Target, a DUF4259 domain-containing protein from Gammaproteobacteria: MGAWGIGVFDDDTSCEVIEDAMDEGLSISELVDQAISSSECKYLEYTECHEIIVAAAMVNSLINKVSYDGIDGLDKWLSKQHLDTVVPFKGKLAAALSRVLGESSELNELWAGNEDDYPTWKANLEAIIHDLSS

Starting binder, a nanobody (VHH): QVQLQESGGGLEQPGGSLRLSCATSGVLSGVIALGWYRQAPGKQRELVATFRSRDRIEYADFVEGRFTISRDNAKNTVYLQMNGLRPEDTAVYYCHARIFNPRRGRADDYWGQGTQVTVSS

This is the structural model for those sequences.
């Protein structure tokens, strides 16, 4: 496997976000609504950042068929989701994820202290932003 | 190594007050949350009050303005002032820190040993 903690589901908070949604029967549309609401905060706290990352990644998986390892049953959950409910929000999600890489992001501040892995972490999120902006 | 040591628990009457202290030591950079949880017999551990980043504070709904979290950065100590105590506040109170570990790329939780608060019925 790869190095520590760089994939979407290598953080326990991201795992909790998607696993709770799957356990509660929430749709991808509800994840997106939560992420967009979180993205309106003046300062993005650790959990809000991961809500945005997970929603963006799941929409990217659904639209662009990108795989994100680490969650049992994710493919089944994705197969039940309605693409048309989330396509209109691609732009807002890309913008929200750009804020996770910005100055008002707790997660960005924390990752910036890891000189070795910060570029890779940032590039992984920029790839999602790029995919959603296409 | 992060270490958390609680003190200030004890027996009190309904309507009484207690002040809990948590001495913190070790490397405390990357702190996401620092505060208090409690666990009553037969129940799950639950948030009471915590500092979040940029001096934001979160209180559980059941606190209802009775408890106040504070800190003294010079002493590396976080406090919980508990007023208007009720029998249902009886629990072990735990100091908690959530700290980002940049080498692992994830947050870790640290817990003290707990201090017993008992409010007579």
């Amino acid at each position: 496997m790869g190095a520590w903690g760089i994939g979407v589901f290598d953080d326990d908070t991201s795992c909790e976000v998607i696993e709770d949604a799957m356990d509660e029967g929430l749709s991808i549309s509800e994840l997106v609504d939560q992420a967009i609401s979180s993205s309106e905060c003046k300062y993005l706290e650790y959990t809000e950042c991961h809500e945005i990352i997970v929603a963006a990644a799941m929409v990217n998986s659904l639209i662009n068929k990108v795989s994100y390892d680490g969650i049992d049953g994710l493919d089944k959950w994705l197969s039940k989701q309605h693409l048309d409910t989330v396509v209109p929000f691609k732009g807002k999600l890309a913008a929200a994820l750009s804020r996770v890489l910005g100055e008002s992001s707790e997660l960005n501040e924390l990752w910036a202290g890891n000189e070795d892995d910060y570029p890779t972490w940032k590039a992984n999120l920029e790839a999602i932003i790029h995919d959603l902006s296409s | 190594q992060v270490q958390l040591q609680e003190s200030g628990g004890g027996l009190e009457q309904p309507g009484g007050s207690l002040r809990l202290s948590c001495a913190t030591s070790g490397v405390l950079s990357g702190v996401i949350a620092l505060g208090w949880y409690r666990q009553a017999p037969g129940k799950q551990r639950e948030l009471v009050a915590t500092f979040r980043s940029r001096d934001r504070i979160e209180y559980a709904d059941f606190v209802e303005g009775r408890f106040t979290i504070s800190r003294d950065n010079a002493k590396n100590t976080v406090y919980l002032q508990m007023n208007g105590l009720r029998p249902e506040d009886t629990a072990v109170y735990y100091c908690h820190a959530r700290i980002f570990n940049p080498r692992r790329g994830r947050a870790d939780d640290y817990w003290g040993q707990g201090t017993q608060v008992t409010v007579s019925s």

The target site is acidic, with aromatic and aliphatic side chains among the charges. Its helices contribute Asp12, Thr13, Tyr46, Glu106, Glu109, Leu110 and Trp111, and its loops add Asp11, Tyr43, Glu45 and Asn114. The nanobody meets it with all three of its CDR loops. Residues are numbered sequentially along each chain, not by an antibody scheme.

All structures and outcomes here come from computation, not experiment. Each variant carries a substitution in the binder and is compared with the template, the best design up to that point.

## Variant 1: P102N

Which way does predicted affinity move with P102N?

Prediction: It stays about level. In CDR3, binder Pro102 rests against target Asn114 and hydrogen-bonds to it through the backbone. Asparagine keeps both interactions, suggesting that the proline ring is dispensable. Pro102 stays.

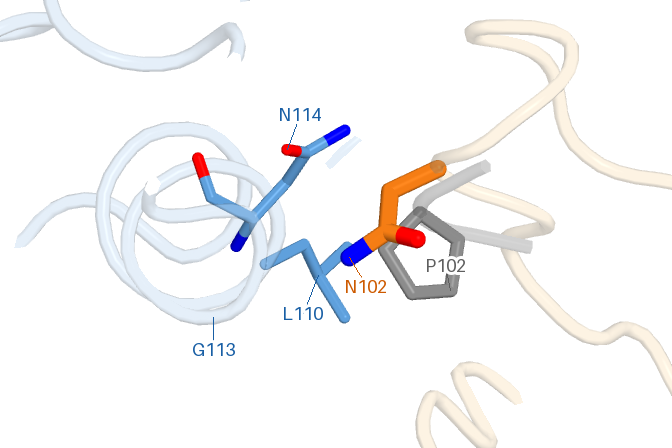
P102N beside target Leu110, Gly113 and Asn114, with the old side chain gray, the new one orange and target residues blue. Dashes in these pictures mark polar contacts in a single prediction; the text counts only contacts that most of the models share.

## Variant 2: S53G

Would S53G be preferred over the template?

Prediction: No, neither binds better. Binder Ser53, in CDR2, only grazes target Tyr43 and Glu106. Glycine brushes these and Glu45, while binder Arg54 gains a hydrogen bond to the target backbone at Glu103. The serine hydroxyl seems to contribute little, but the template is unchanged.

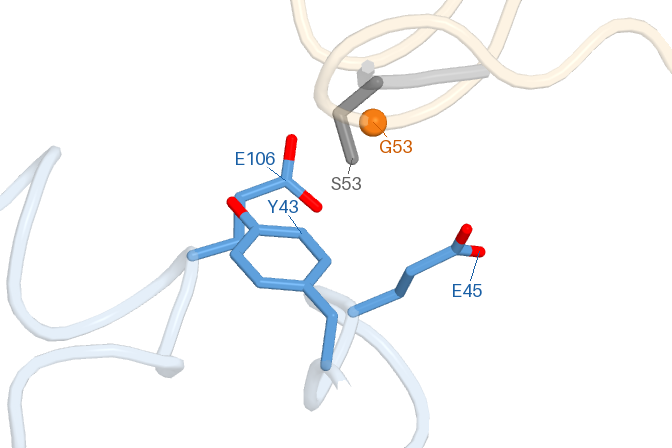
S53G near target Tyr43, Glu45 and Glu106.

## Variant 3: S53A

Compared with the template, is S53A expected to improve binding?

Prediction: Yes, binding improves. Alanine turns serine's glancing contact with target Tyr43 into real packing, although binder Ile32 loses its contact with target Glu106. A small nonpolar group probably suits the aromatic ring better than a hydroxyl or no side chain. S53A enters the template.

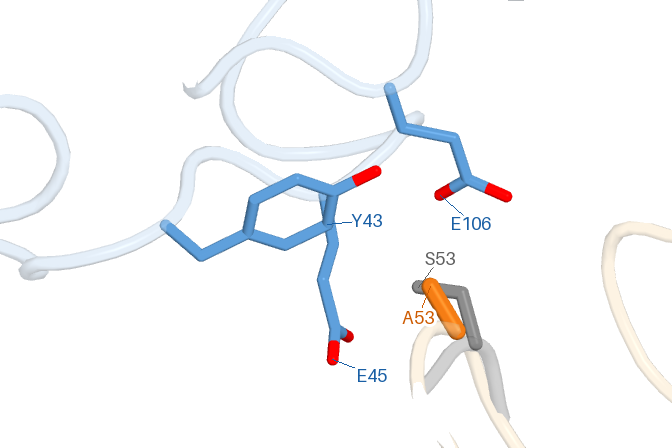
S53A near target Tyr43, Glu45 and Glu106.

## Variant 4: I32F

Would I32F be worth keeping?

Prediction: No, binding declines sharply. Binder Ile32, in CDR1, nestles against target Tyr46 and Leu110. With phenylalanine, the complex cannot be modelled reliably. The ring is also hydrophobic, so its size or shape is the likelier problem.

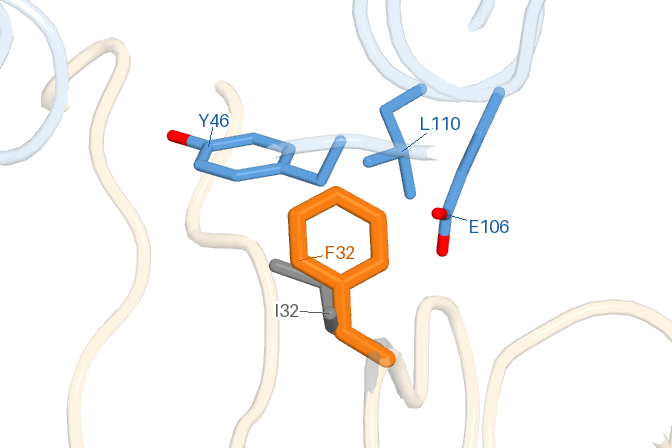
I32F laid onto the template's pose, with target Tyr46, Glu106 and Leu110.

## Variant 5: R54Y

In which direction does R54Y shift predicted affinity?

Prediction: Steeply downward. Binder Arg54, in CDR2, lies along target Tyr43 and forms a salt bridge with Glu109. Tyrosine gives no dependable binding arrangement. It cannot supply the positive charge, and its rigid ring may fit poorly where a flexible chain lay.

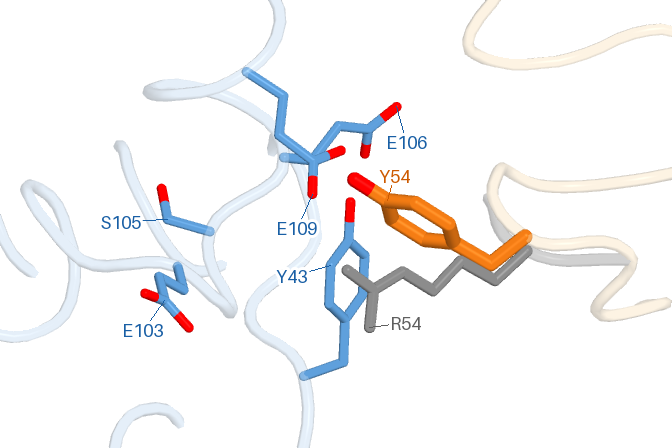
R54Y laid onto the template's pose, with target Tyr43, Glu103, Glu106 and Glu109.

## Variant 6: I32Y

Is I32Y favored over the template for engaging the target?

Prediction: No, the template binds far better. Isoleucine's fit against target Tyr46 and Leu110 gives way to an uncertain placement of the binder. Adding a hydroxyl does not rescue an aromatic ring here, consistent with limited room.

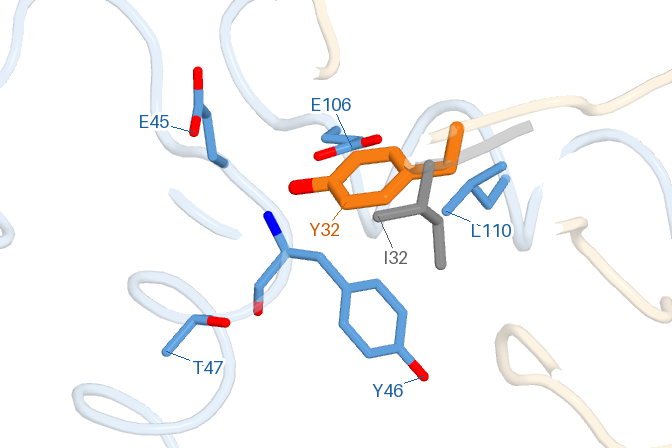
I32Y laid onto the template's pose, with target Tyr46, Glu106 and Leu110.

## Variant 7: G30I

Does the G30I version have better predicted binding than the template?

Prediction: No, it is much worse. Binder Gly30, in CDR1, just skims target Leu110. Isoleucine might seem a natural partner for leucine, yet no convincing complex emerges. Its branching close to the backbone may be incompatible with the loop's shape.

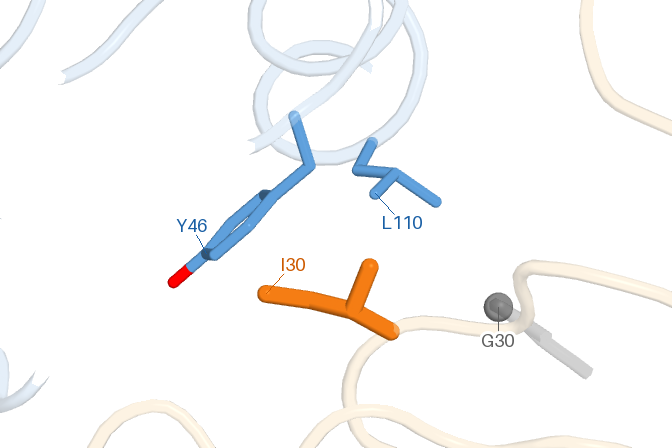
G30I near target Tyr46 and Leu110.

## Variant 8: G105R

If G105R were adopted, would it be expected to help binding?

Prediction: No, binding falls a long way. Binder Gly105, in CDR3, lightly touches target Asp11 and Trp111. Arginine contacts target Trp4, Asp10 and Asp11, hydrogen-bonds to the backbone of Gly5 and Asp10, and bonds to Tyr46 through its own backbone. However, the binder sits differently, so these contacts are not simple additions. The original arrangement may have no room for arginine.

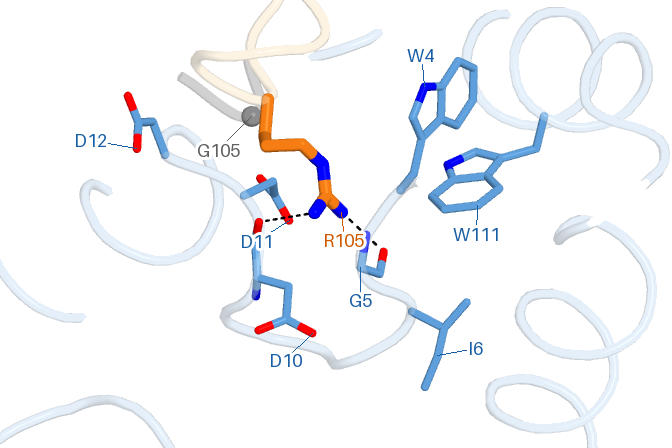
G105R with the template binder laid onto the variant's pose, showing target Trp4, Gly5, Asp10, Asp11 and Trp111.

## Variant 9: F100A

Where does predicted affinity go with F100A?

Prediction: Far down. Binder Phe100, in CDR3, sits against target Tyr46, Leu110 and Trp111. Alanine leaves the binder without a well-defined position. A methyl group cannot span that patch, so the ring probably serves as a hydrophobic anchor.

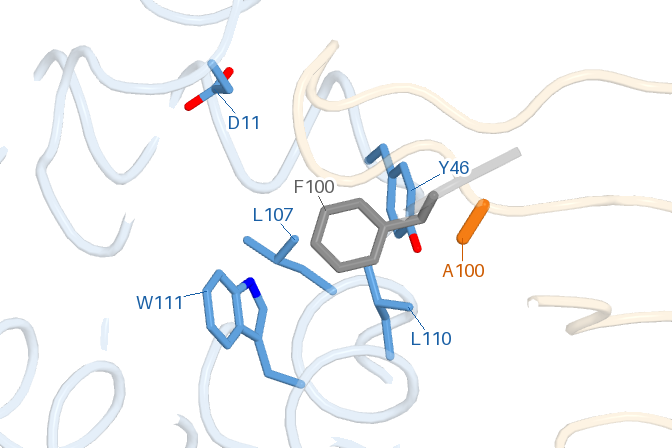
F100A among target Tyr46, Leu107, Leu110 and Trp111.

## Variant 10: I32R

Would I32R be chosen over the template?

Prediction: No, the template binds much better. Arginine yields no trustworthy model of the complex. Although the site is acidic overall, binder Ile32 faces target Tyr46 and Leu110, where a long, charged side chain is presumably a poor match.

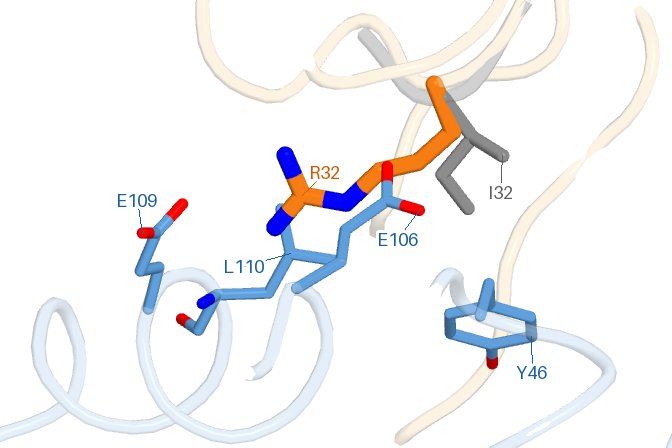
I32R laid onto the template's pose, with target Tyr46, Glu106, Glu109 and Leu110.

## Variant 11: R56I

Relative to the template, does R56I improve predicted binding?

Prediction: No, binding declines. Binder Arg56, in CDR2, leans on target Glu45 and forms a salt bridge with it, whereas isoleucine makes no lasting contact. Elsewhere in the binder, Arg52 pairs with target Glu45, Arg106 meets target Asp11, and the Ala107 backbone hydrogen-bonds to target Tyr46. These gains apparently fail to replace Arg56.

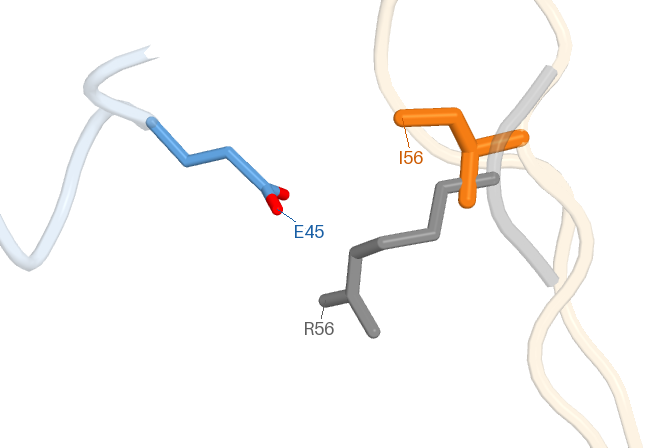
R56I near target Glu45.

## Variant 12: A53M

Is A53M worth adopting for binding purposes?

Prediction: No, binding drops markedly. Binder Ala53 sits against target Tyr43, while methionine reaches Glu106, Glu109 and Leu110 instead. Binder Arg54 gains a hydrogen bond to the target's Glu103 backbone, and binder Arg56 gains contact with target Tyr43 and a salt bridge to Glu106. The new contacts do not explain the loss, though they suggest that the longer side chain displaces CDR2.

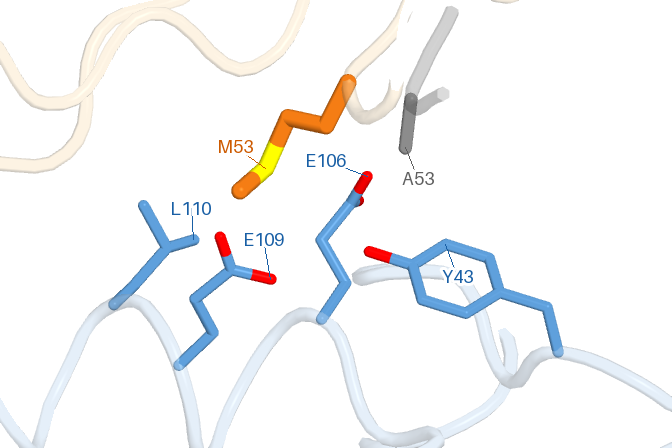
A53M among target Tyr43, Glu106, Glu109 and Leu110.

## Variant 13: R106N

Which way does R106N move predicted affinity?

Prediction: Upward. Binder Arg106, in CDR3, forms a salt bridge with target Asp12. Asparagine gives that up but fits against target Asp11 and Asp12, hydrogen-bonding to both the side chain and the backbone of Asp12. A short amide making close, directed bonds seems to outweigh the charge pair. R106N joins S53A in the template.

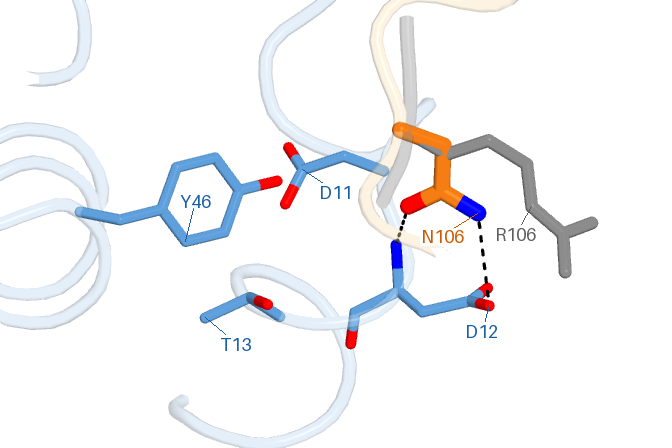
R106N near target Asp11, Asp12, Thr13 and Tyr46.

## Variant 14: I32F

Would I32F be preferred now that the template carries R106N?

Prediction: No, the template binds far better. Binder Ile32 still lies against target Tyr46 and Leu110, and phenylalanine again leaves the docking uncertain. The change in CDR3 does not appear to make room for a ring in CDR1.

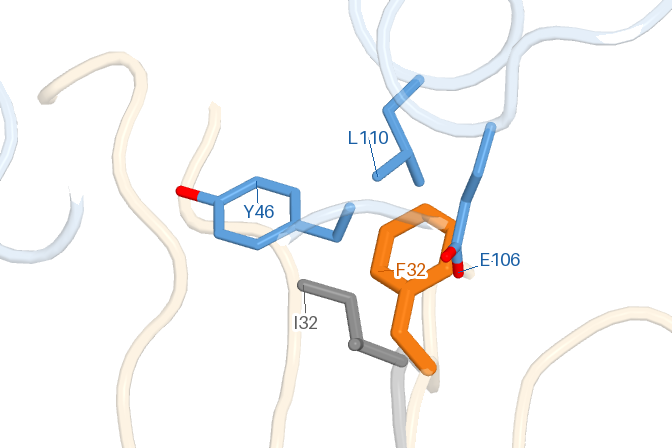
I32F laid onto the updated template's pose, with target Tyr46, Glu106 and Leu110.

## Variant 15: I32R

Against this same template, is I32R expected to improve binding?

Prediction: No, binding is much weaker. Replacing the isoleucine beside target Tyr46 and Leu110 again produces no reliable complex. Phenylalanine, tyrosine and arginine differ in chemistry but are all larger than isoleucine, which points to size as a shared difficulty.

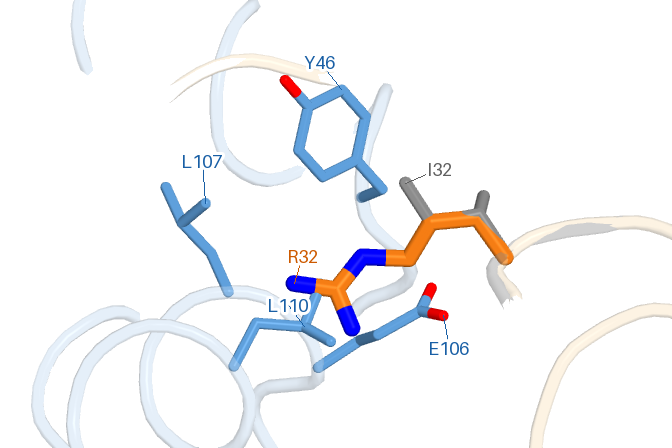
I32R laid onto the updated template's pose, with target Tyr46, Glu106, Leu107 and Leu110.

## Variant 16: R54F

Would R54F deserve a place in the design?

Prediction: No, binding declines steeply. Binder Arg54 provides both packing with target Tyr43 and a salt bridge to Glu109. Phenylalanine, like tyrosine, gives no credible binding geometry. The possibility of stacking on Tyr43 evidently does not compensate.

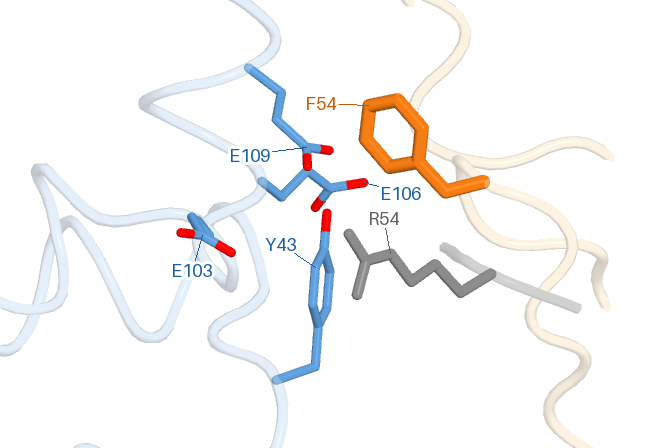
R54F near target Tyr43, Glu103, Glu106 and Glu109.

## Variant 17: R54S

How does predicted affinity respond to R54S?

Prediction: It falls. Serine loses the salt bridge to target Glu109 and only brushes Tyr43. Meanwhile, binder Arg104 gains a salt bridge to target Asp12 and a hydrogen bond to the Asp10 backbone, and the binder's Gly105 backbone bonds to target Tyr46. The decline is milder than with either aromatic, suggesting that losing arginine is costly and a ring adds a further penalty.

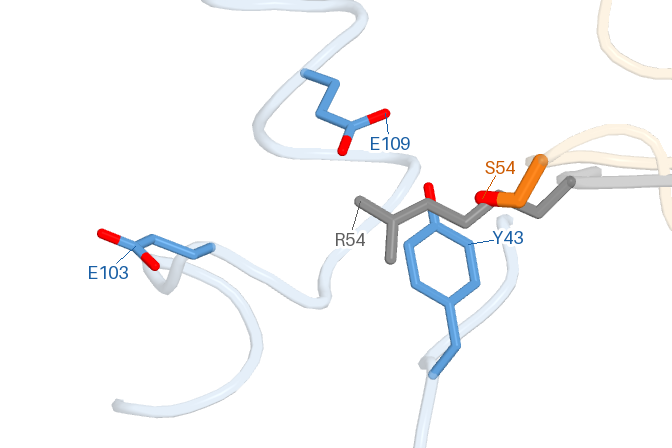
R54S near target Tyr43, Glu103 and Glu109.

## Variant 18: G30N

Would G30N be favored over the template?

Prediction: Yes, it binds better. Where binder Gly30 hardly reaches target Leu110, asparagine settles against it. Unlike isoleucine, asparagine is unbranched at its first side-chain carbon and tolerates many backbone conformations typical of glycine, so it may add contact without straining CDR1. G30N is carried forward.

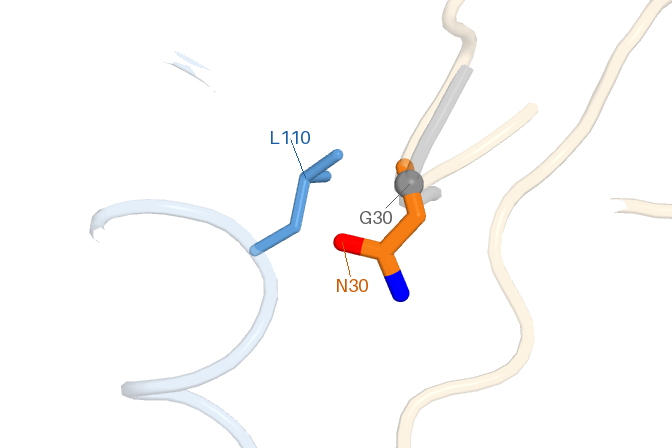
G30N beside target Leu110.

## The resulting design

The best design overall carries G30N + S53A + R106N. It is predicted to bind far better than the starting nanobody, and its interface is modelled with confidence.

Final sequence: QVQLQESGGGLEQPGGSLRLSCATSGVLSNVIALGWYRQAPGKQRELVATFRARDRIEYADFVEGRFTISRDNAKNTVYLQMNGLRPEDTAVYYCHARIFNPRRGNADDYWGQGTQVTVSS

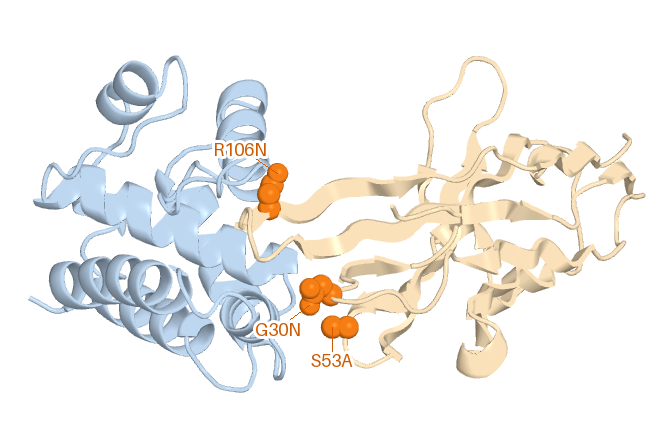
The whole final complex, with the target pale blue, the binder pale orange and side chains that differ from the start as orange spheres.

## What this target wants

The predictions favor a closely fitted hydrophobic center. Binder Phe100 covers target Tyr46, Leu110 and Trp111, with the compact Ile32 alongside on Tyr46 and Leu110. Small residues extend this packing: binder Asn30 against target Leu110, and binder Ala53 against target Tyr43 and Glu106.

Around that center, they favor polar groups matched to particular partners. Binder positions 54 and 56 do best with arginine, paired with target Glu109 and Glu45 respectively, whereas position 106 does better with a neutral amide bonded to target Asp12. Binder Arg98 and Ala107, neither of them varied, meet target Thr13 and Tyr46. Position 102 reaches target Asn114 through its backbone and accepts proline or asparagine.

In the binder, the predictions argue against aromatics or arginine at 32, isoleucine at 30, methionine at 53, arginine at 105, and giving up Phe100, Arg54 or Arg56. Even on this acidic surface, added positive charge or extra contacts appear to be no substitute for a good fit.